Designing a minibinder against TsaB

The target is TsaB, the dimerization subunit of the threonylcarbamoyltransferase complex that modifies tRNA, here from an unclassified Ignavibacteriota bacterium. The binder is a 64-residue helical minibinder. Every structure and every verdict on binding below comes from a model, and none has been measured.

Target sequence: MKINRILAIESSGINSGIAIGTINELIYETSLYLRHSHDETLAYQIKQTLEFLNLEISDIEAVAVSSGPGSFTGLRVGSAIAKGITFGEVPKLIDVPTMNSFAFAASEFANILDVKSIFVIIPSNKDYYFVSEHNKSGNLIKEPILYSKEDVQKMNLDLNVVCGTGANDFKGNNYQLSELNRLTPRFILKFAQLKYVEKEFVKSELFKPQYFQDFKPTQKKVDK

Starting binder sequence: MEKVDVSAEQLKALVKEYKEELGEGFTRVMLFLLEIKKLKGLDKYFDDIKPLLTDEVIEYFKKI

Predicted structure:
């Protein structure tokens, strides 16, 4: 009996966790909301979850991993684990860009509200944010670019969905759900289910996450 | 069942990446991988990767 199981790994933010599902369903999710815990917990979370579900790694058809942008510390651990598990291309590897994962997770909310756009906002440092724009189905319109807080405040966010870990800094006449302000493992899984059906896999040895430090800010000089 | 196409060079590259990226976490993650992956024939590549391994990982290889 063939059951196509996907293991999703989230490690790009301040939380870490995994989800296991089929191409259609979430089976199990665990998430830990503690800073700097990724290298101590993520391997144990996977091992314990497989044991609890009475699964072997050979029962996993694909591994999905958040690919950033994100912190070096979290992304490097998730990347290393995913590349190790998918070594030899069995199971397959699916990269899941962090911004796309948020946008896809927000798409049901955006469609119910019939908004034009979903804006995904993630803080990079104190005064800068990654921002991408997606249509209400979660498809990318404008790629992630690093903006100053002032420039984000000038964007027309009104009557659109705003999500991501930086969304709370830009409350206003826009639609937000607190559950869309954290990247959870089931969001990684949901996006990965699409990629699995489309057979969009990446070679394990070529996978590299996108770290915050890999992006050069588009600097706008702040006037008095 | 077809053999998974793993070369010594590919395994060595993975282990080098683990060493570079994981620092103090290397032993933990390496032991995790060996436990869950259960790759047959990995022993024939052991001499190629041994210089990159920690003592605890080497001891684990001796048991399998």
């Amino acid at each position: 009996m063939k059951i196509n199981r996907i293991l999703a790994i989230e490690s790009s933010g301040i939380n870490s966790g995994i989800a296991i599902g089929t191409i259609n369903e979430l089976i199990y999710e665990t998430s830990l909301y503690l800073r700097h815990s990724h290298d101590e917990t993520l391997a144990y979370q996977i091992k314990q979850t497989l044991e609890f579900l009475n699964l072997e790694i050979s029962d996993i058809e694909a591994v999905a991993v958040s690919s950033g942008p994100g912190s070096f510390t979290g992304l490097r651990v998730g990347s290393a684990i995913a590349k190790g598990i998918t070594f030899g291309e069995v199971p397959k590897l699916i990269d899941v860009p962090t911004m796309n994962s948020f946008a896809f997770a927000a798409s049901e909310f955006a469609n119910i509200l019939d908004v034009k756009s979903i804006f995904v906002i993630i803080p990079s440092n104190k005064d800068y944010y990654f921002v991408s724009e997606h249509n209400k189905s979660g498809n990318l319109i404008k790629e992630p670019i690093l903006y100053s807080k002032e420039d984000v405040q000038k964007m027309n966010l009104d009557l659109n969905v705003v999500c991501g870990t930086g969304a709370n800094d830009f409350k206003g006449n826009n639609y937000q759900l607190s559950e869309l302000n954290r990247l959870t493992p089931r969001f990684i899984l949901k996006f990965a289910q699409l990629k699995y059906v489309e057979k969009e896999f990446v070679k394990s040895e070529l996978f590299k996450p996108q770290y915050f430090q890999d992006f050069k800010p588009t600097q706008k000089k702040v006037d008095k | 069942m077809e053999k998974v196409d793993v070369s010594a060079e590919q395994l060595k590259a993975l282990v080098k990446e683990y060493k570079e990226e994981l620092g103090e976490g290397f032993t933990r993650v390496m032991l995790f991988l060996l436990e869950i992956k259960k790759l047959k024939g990995l022993d024939k590549y052991f001499d190629d990767i041994k210089p990159l391994l920690t003592d605890e990982v080497i001891e684990y290889f001796k048991k399998i």

The starting design lays its first two helices against the target. From helix 1, Leu11 and Leu14 rest on the target's Phe87, Glu17 forms a salt bridge with its Lys83, and the side chain of Tyr18 hydrogen-bonds to the backbone of Ala80 and Gly84. From helix 2, Phe32 sits among Ala43, Ile46, Lys47 and Ile85, while Lys37 reaches the backbone of Ile85, Phe87 and Val90. Each mutant below is compared with the best design so far.

Problem: Is predicted binding tighter or looser after histidine in place of Gln10, valine in place of Phe32 and glutamine in place of Leu33? In the binder, Gln10 touches the target's Phe87, Phe32 fills the pocket just described, and Leu33 lies on Gly84.

Solution: Looser, by a wide predicted margin, so the starting design remains the best. The model finds no settled position for this mutant, leaving no new contacts to read. Losing greasy bulk at 32 and 33 may contribute, but the three substitutions cannot be separated.

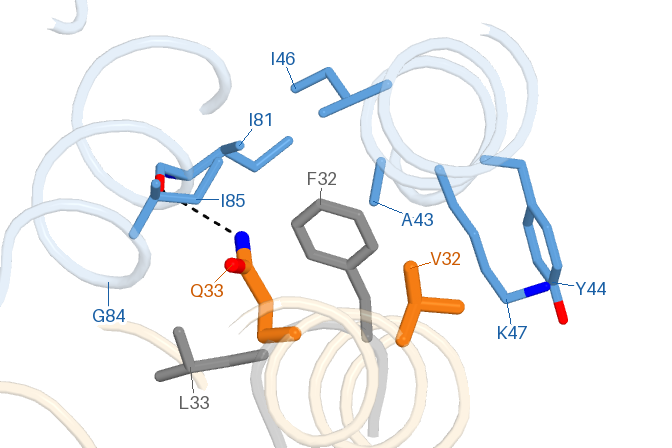
Valine in place of Phe32 and glutamine in place of Leu33, near the target's Ala43, Ile46, Lys47, Gly84 and Ile85; old side chains are gray, new ones orange, target residues blue. Only one of the repeated predictions is pictured each time, with dashes for its possible hydrogen bonds; only those that persist from model to model count as bonds in the text.

Problem: If you can, please tell me: with histidine in place of Leu14 and leucine in place of Glu21, is the binder predicted to become less sticky toward the target? Leu14 touches Lys83, Gly84 and Phe87; Glu21, also on helix 1, hydrogen-bonds to Arg76 through its own backbone.

Solution: Yes, less sticky in the prediction, and the best design so far stands. His14 keeps Lys83 and Phe87 but leaves Gly84. Leu21 keeps the backbone bond and adds Ala80. Elsewhere, Gln10 loses Phe87 and Lys37 loses its bond to Val90, though Val29 gains Ile81 and Leu33 gains Ile85. Histidine's polarity may suit this greasy spot poorly, but the pair was only tried together.

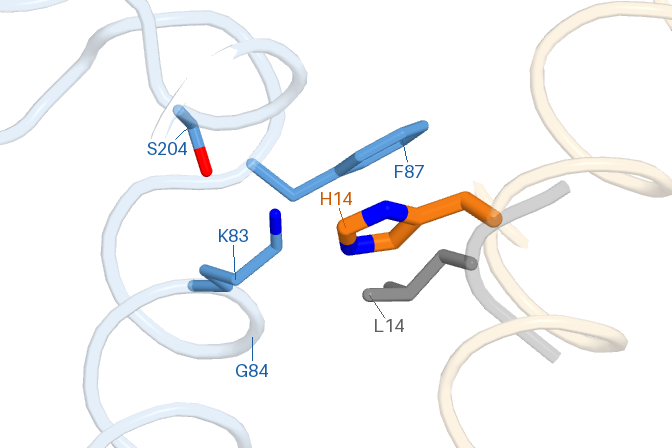
Histidine in place of Leu14, with the target's Lys83, Gly84, Phe87 and Ser204.

Problem: Do aspartate in place of Glu21, glutamate in place of Lys50 and glutamate in place of Val57 make this a better binder by prediction? Glu21 holds its backbone bond to Arg76; Lys50 on helix 3 and Val57 on helix 4 have no steady contact with the target.

Solution: No, a much worse one by prediction, and it is set aside. The mutant has no reliable modelled placement. Since two of the three positions lie off the interface, contacts do not explain the drop; the added negative charge may disturb the binder itself.

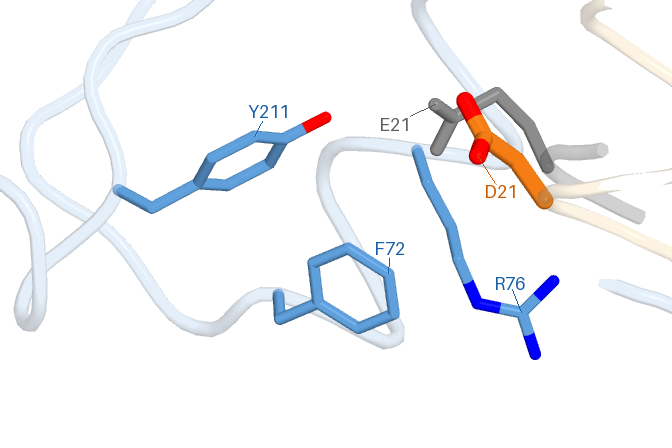
Aspartate in place of Glu21, the mutant laid onto the earlier design's pose, with the target's Phe72, Arg76 and Tyr211.

Problem: Tighter or looser predicted binding after isoleucine in place of Val4, arginine in place of Glu21 and asparagine in place of Phe32? Val4, in the opening loop, only grazes Gly88. Glu21 and Phe32 have the contacts already described.

Solution: Much looser, the model predicts, so nothing is carried forward. Again the binder has no dependable position to inspect. Asparagine is small and polar where Phe32 was large and greasy, a plausible cause, though not one this trio can isolate.

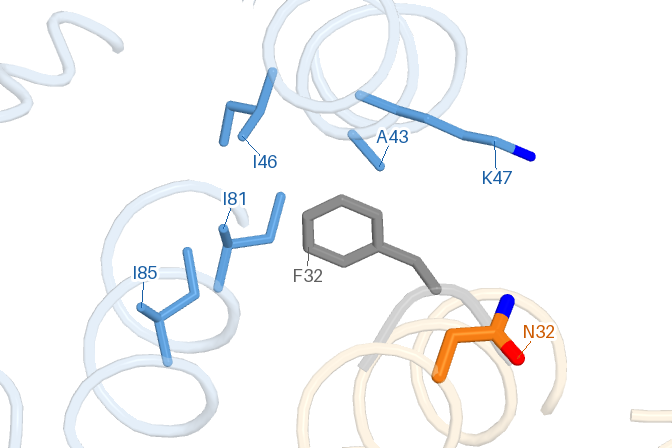
Asparagine in place of Phe32, the mutant laid onto the earlier design's pose, with the target's Ala43, Ile46, Lys47, Ile81 and Ile85.

Problem: If you can, please tell me: with alanine in place of Phe32, and nothing else changed, is the binder predicted to be less sticky? The ring touches Ala43, Ile46, Lys47 and Ile85.

Solution: Yes, far less sticky by prediction, and Phe32 stays. Ala32 reaches only Ala43. Glu21 gains Phe72, Leu33 gains Ile81 and Ile36 gains Ile46, but Gln10 loses Phe87 and Leu14 loses Gly84. Alanine is probably too small to fill the space the ring leaves.

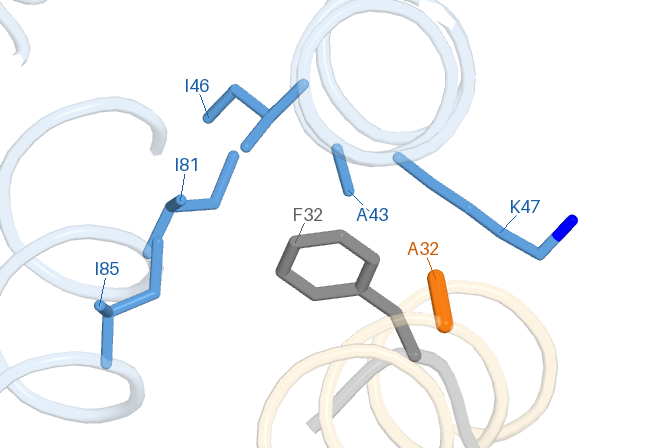
Alanine in place of Phe32, with the target's Ala43, Ile46, Lys47, Ile81 and Ile85.

Problem: Do leucine in place of Glu21 and tryptophan in place of Glu35 make this a better binder by prediction? Glu21 offers its backbone bond to Arg76, and Glu35, on helix 2, forms a salt bridge with Lys47.

Solution: Yes, plainly better in the prediction, and this mutant becomes the best design so far. Leu21 keeps the backbone bond and adds side-chain contact with Phe72 and Arg76. Trp35 gives up the salt bridge but covers Lys47, Leu50 and Glu51. The extra greasy surface may help, with credit unassigned between the two.

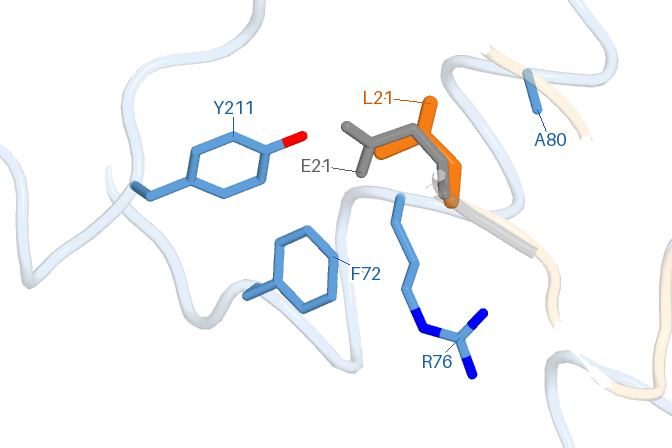
Leucine in place of Glu21, with the target's Phe72, Arg76, Ala80 and Tyr211.

Problem: Tighter or looser predicted binding after valine in place of both Tyr18 and Phe32? Tyr18 lies on Ala80 and bonds to the backbone of Ala80 and Gly84; Phe32 still fills its pocket.

Solution: Looser, and by a lot, according to the model; the mutant is dropped. Val18 keeps only Ala80. Val32 touches Ala43, Tyr44 and Lys47 but loses Ile46 and Ile85, and Arg28 loses a bond to the backbone of Asp39. Shrinking two aromatic side chains together likely leaves too little contact.

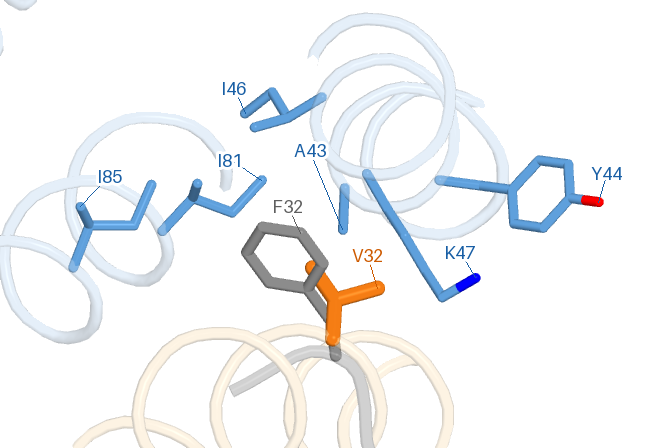
Valine in place of Phe32, with the target's Ala43, Tyr44, Ile46, Lys47, Ile81 and Ile85.

Problem: If you can, please tell me: with glutamate in place of Leu21, is the binder predicted to become less sticky? Leu21 touches Phe72 and Arg76 and keeps its backbone bond to Arg76.

Solution: No, about equally sticky by prediction, so the best design so far keeps Leu21. Glu21 still meets Phe72 and retains the backbone bond, which may be why so little changes.

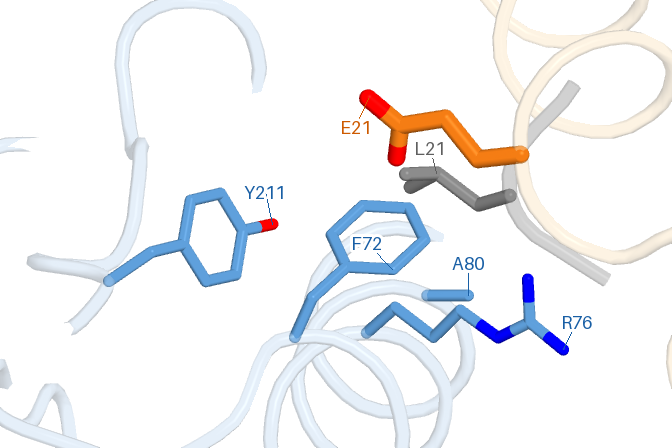
Glutamate in place of Leu21, with the target's Phe72, Arg76, Ala80 and Tyr211.

Problem: Does threonine in place of Ile36 make this a better binder by prediction? Ile36, on helix 2, touches Ile57 and Ile85.

Solution: Yes, a better one in the model's ranking, and it becomes the best design so far. Thr36 keeps Ile57 and gives up Ile85. Meanwhile Met1 meets Ser58, and the side chain of Lys38 bonds to the backbone of Ile85 and Phe87. Those new polar bonds may repay the lost greasy contact.

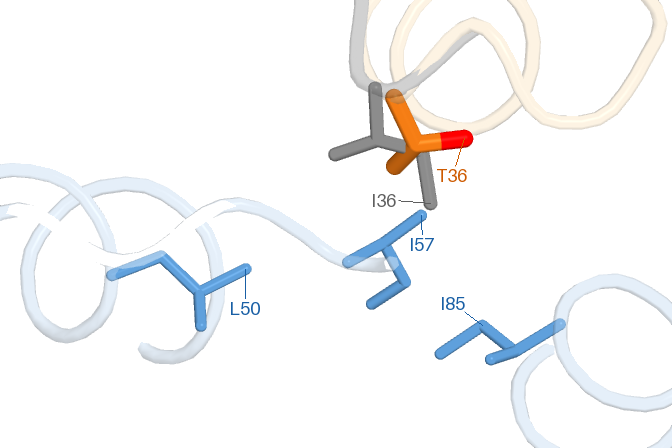
Threonine in place of Ile36, with the target's Leu50, Ile57 and Ile85.

Problem: Tighter or looser predicted binding after phenylalanine in place of Lys37? In the best design so far, this helix 2 lysine has no steady contact with the target.

Solution: Looser by prediction, so Lys37 stays. Phe37 does find Gly84, Tyr18 bonds to the Gly84 backbone, and Lys40 bonds to the backbone of Ile85 and Phe87. Against that, Leu14 loses Lys83 and Gly84, and Glu17 loses some contact with Lys83. This mixed balance does not settle the cause.

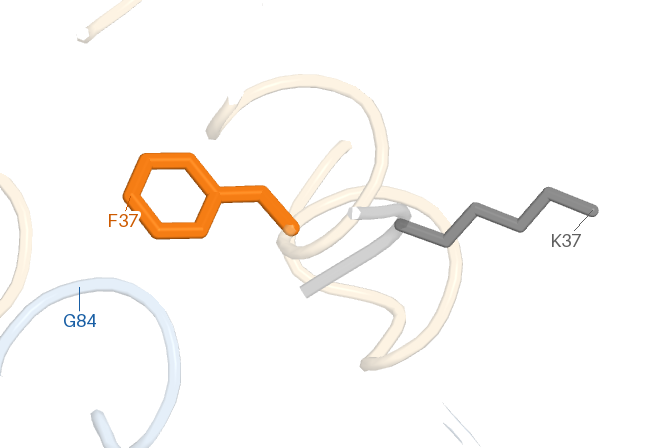
Phenylalanine in place of Lys37, the old binder laid onto the new pose, with the target's Gly84.

Problem: If you can, please tell me: with glutamine in place of Glu17 and methionine in place of Leu33, is the binder predicted to become less sticky? Glu17 pairs with Lys83 in a salt bridge, and Leu33 lies on Gly84.

Solution: Yes, far less sticky by prediction, and neither substitution is kept. Gln17 hardly meets Lys83, while Met33 keeps Gly84 and adds Ile85. Lys38 loses its bond to Ile85 and its contact with Phe87, which Leu42 also leaves. Glutamine has no charge to pair with the lysine, a likely factor, though the methionine came with it.

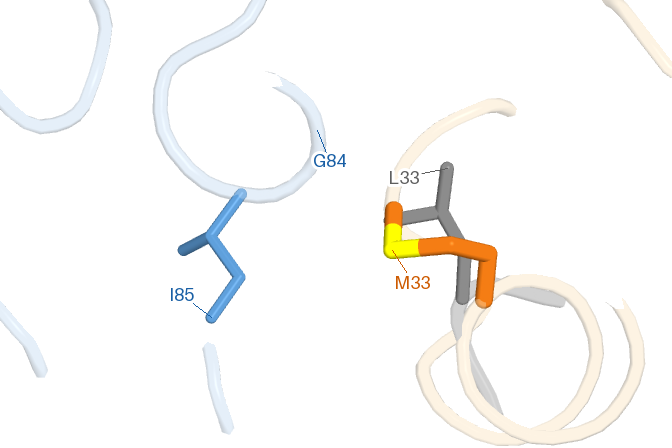
Methionine in place of Leu33, with the target's Gly84 and Ile85.

Problem: Does glutamate in place of Leu21 make this a better binder by prediction, now that Thr36 is present? Here Leu21 touches Phe72, Arg76 and Ala80, besides its backbone bond to Arg76.

Solution: No, a worse one by prediction, and Leu21 remains. Only the backbone bond survives. Tyr18 gains a bond to the Gly84 backbone but no longer lies against that residue, and Gln10 loses its bond to Glu205. Unlike in the earlier test, the glutamate misses Phe72, which may account for the difference.

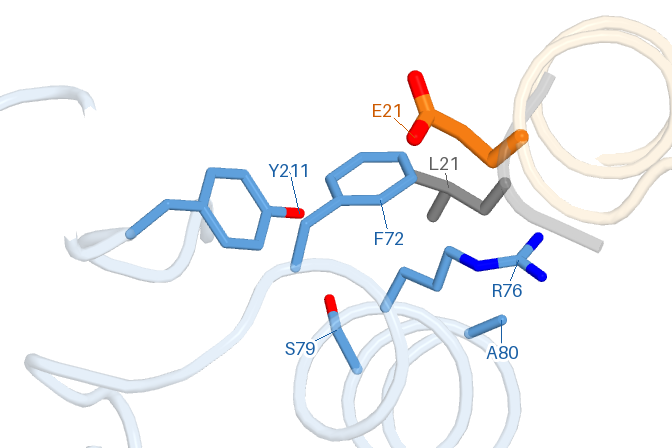
Glutamate in place of Leu21, with the target's Phe72, Arg76, Ser79, Ala80 and Tyr211.

Problem: Tighter or looser predicted binding after glutamate in place of Leu21, glutamate in place of Trp35 and phenylalanine in place of Lys37, all together? Leu21 has the contacts just described, Trp35 covers Lys47, Leu50 and Glu51, and Lys37 touches nothing steadily.

Solution: Tighter by prediction, and this mutant becomes the best design so far. Glu21 holds Phe72 and the backbone bond, Glu35 has no steady contact, and Phe37 lies on Gly84. Gln10 meets Glu205, Tyr18 bonds to the Gly84 backbone and Leu22 reaches Arg76, while Leu14 leaves Gly84 and Glu17 loses some contact with Lys83. The first and third substitutions each lowered the ranking alone, so the gain seems to depend on the combination; the contacts do not say why.

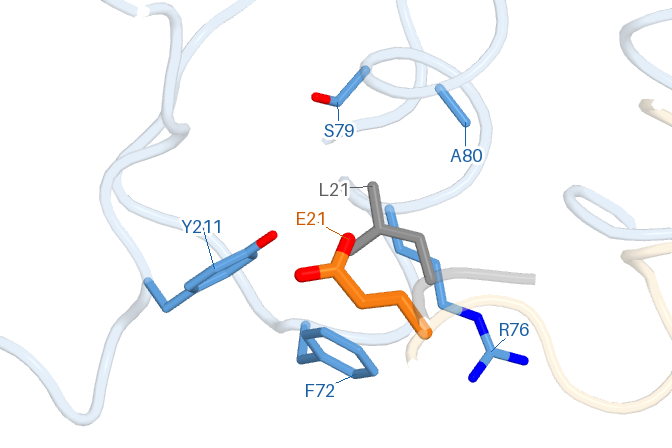
Glutamate in place of Leu21, with the target's Phe72, Arg76, Ser79, Ala80 and Tyr211.

Problem: If you can, please tell me: with isoleucine in place of Arg28, is the binder predicted to become less sticky? Arg28, on helix 2, touches Glu40.

Solution: No, about equally sticky in the prediction, and Arg28 is retained. Ile28 still touches Glu40. Arginine's charge, opposite to glutamate's, apparently counts for little here.

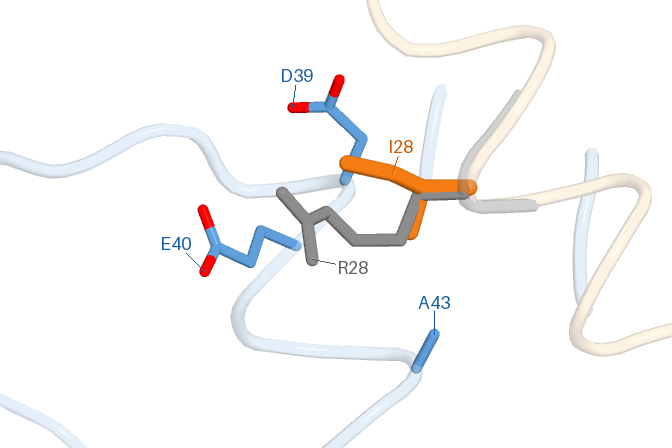
Isoleucine in place of Arg28, with the target's Asp39, Glu40 and Ala43.

Problem: Do tryptophan in place of Gln10 and leucine in place of Val29 make this a better binder by prediction? Gln10 touches Phe87 and Glu205 and hydrogen-bonds to the latter; Val29 lies on Ile81.

Solution: No, a far worse one by prediction, so both old residues stay. The model cannot place the mutant with any certainty. Tryptophan is much bulkier than glutamine and may not fit, but the leucine changed with it.

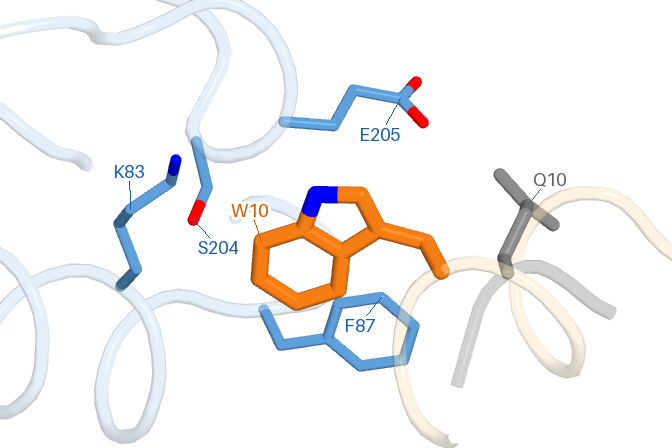
Tryptophan in place of Gln10, with the target's Lys83, Phe87, Ser204 and Glu205.

Problem: Tighter or looser predicted binding after phenylalanine in place of Tyr18 and tyrosine in place of Glu21? Tyr18 touches Ala80 and bonds to the backbone of Ala80 and Gly84; Glu21 touches Phe72 and has its backbone bond to Arg76.

Solution: Neither, really, by prediction, and the best design so far is unchanged. Phe18 loses the hydroxyl's bonds but lies on Ala80, Lys83 and Gly84. Tyr21 keeps both earlier contacts, while Gln10 leaves Glu205. Broader ring contact may offset the lost bonds.

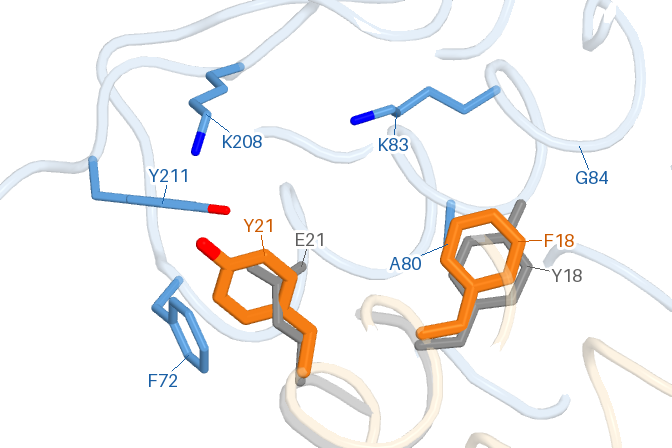
Phenylalanine in place of Tyr18 and tyrosine in place of Glu21, with the target's Phe72, Ala80, Lys83, Gly84, Lys208 and Tyr211.

Problem: If you can, please tell me: with aspartate in place of Glu2, is the binder predicted to become less sticky? Glu2, in the opening loop, just brushes Val90.

Solution: No, equally sticky as far as the model can tell, and Glu2 stays. Asp2 brushes Val90 in the same way. The charge is unchanged and the contact was slight to begin with.

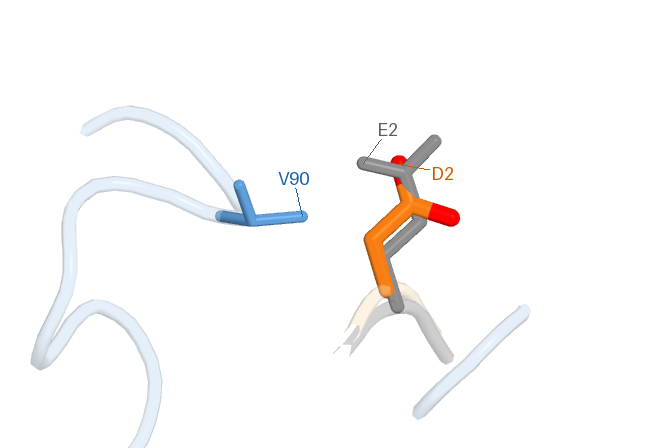
Aspartate in place of Glu2, with the target's Val90.

The overall best is therefore the mutant that brought in Phe37 and restored Glu21 and Glu35. It differs from the starting design only by threonine in place of Ile36 and phenylalanine in place of Lys37, and is predicted to bind far better.

Final binder sequence: MEKVDVSAEQLKALVKEYKEELGEGFTRVMLFLLETFKLKGLDKYFDDIKPLLTDEVIEYFKKI

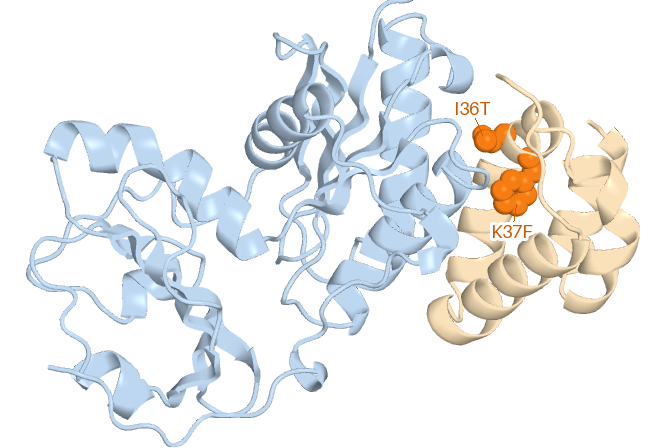
The whole final complex, target pale blue and binder pale orange, with the side chains that differ from the start as orange spheres.

What does this target want from a binder? The predictions favor a large aromatic side chain at position 32, set among Ala43, Ile46, Ile81 and Ile85. Alanine there fails badly on its own, and valine and asparagine appear only in mutants that fail. At position 18 an aromatic ring also looks favorable: phenylalanine is tolerated alongside another change, whereas valine appears only in a failing pair. Leucines at 11 and 14 suit Phe87, and an acid at 17 suits Lys83, though histidine at 14 and glutamine at 17 were never tested alone.

Position 21 is more forgiving. Glutamate, leucine and tyrosine can all serve, apparently best when they reach Phe72. Threonine at 36 is favored on its own evidence, while phenylalanine at 37 helps only in the right company. In the final model, Lys40 supplies side-chain bonds to the backbone of Ile85, Phe87 and Val90. Positions 2 and 28 matter little in the changes tried. The predictions advise against shrinking the ring at 32, and urge caution about removing the charge at 17 or placing tryptophan at 10.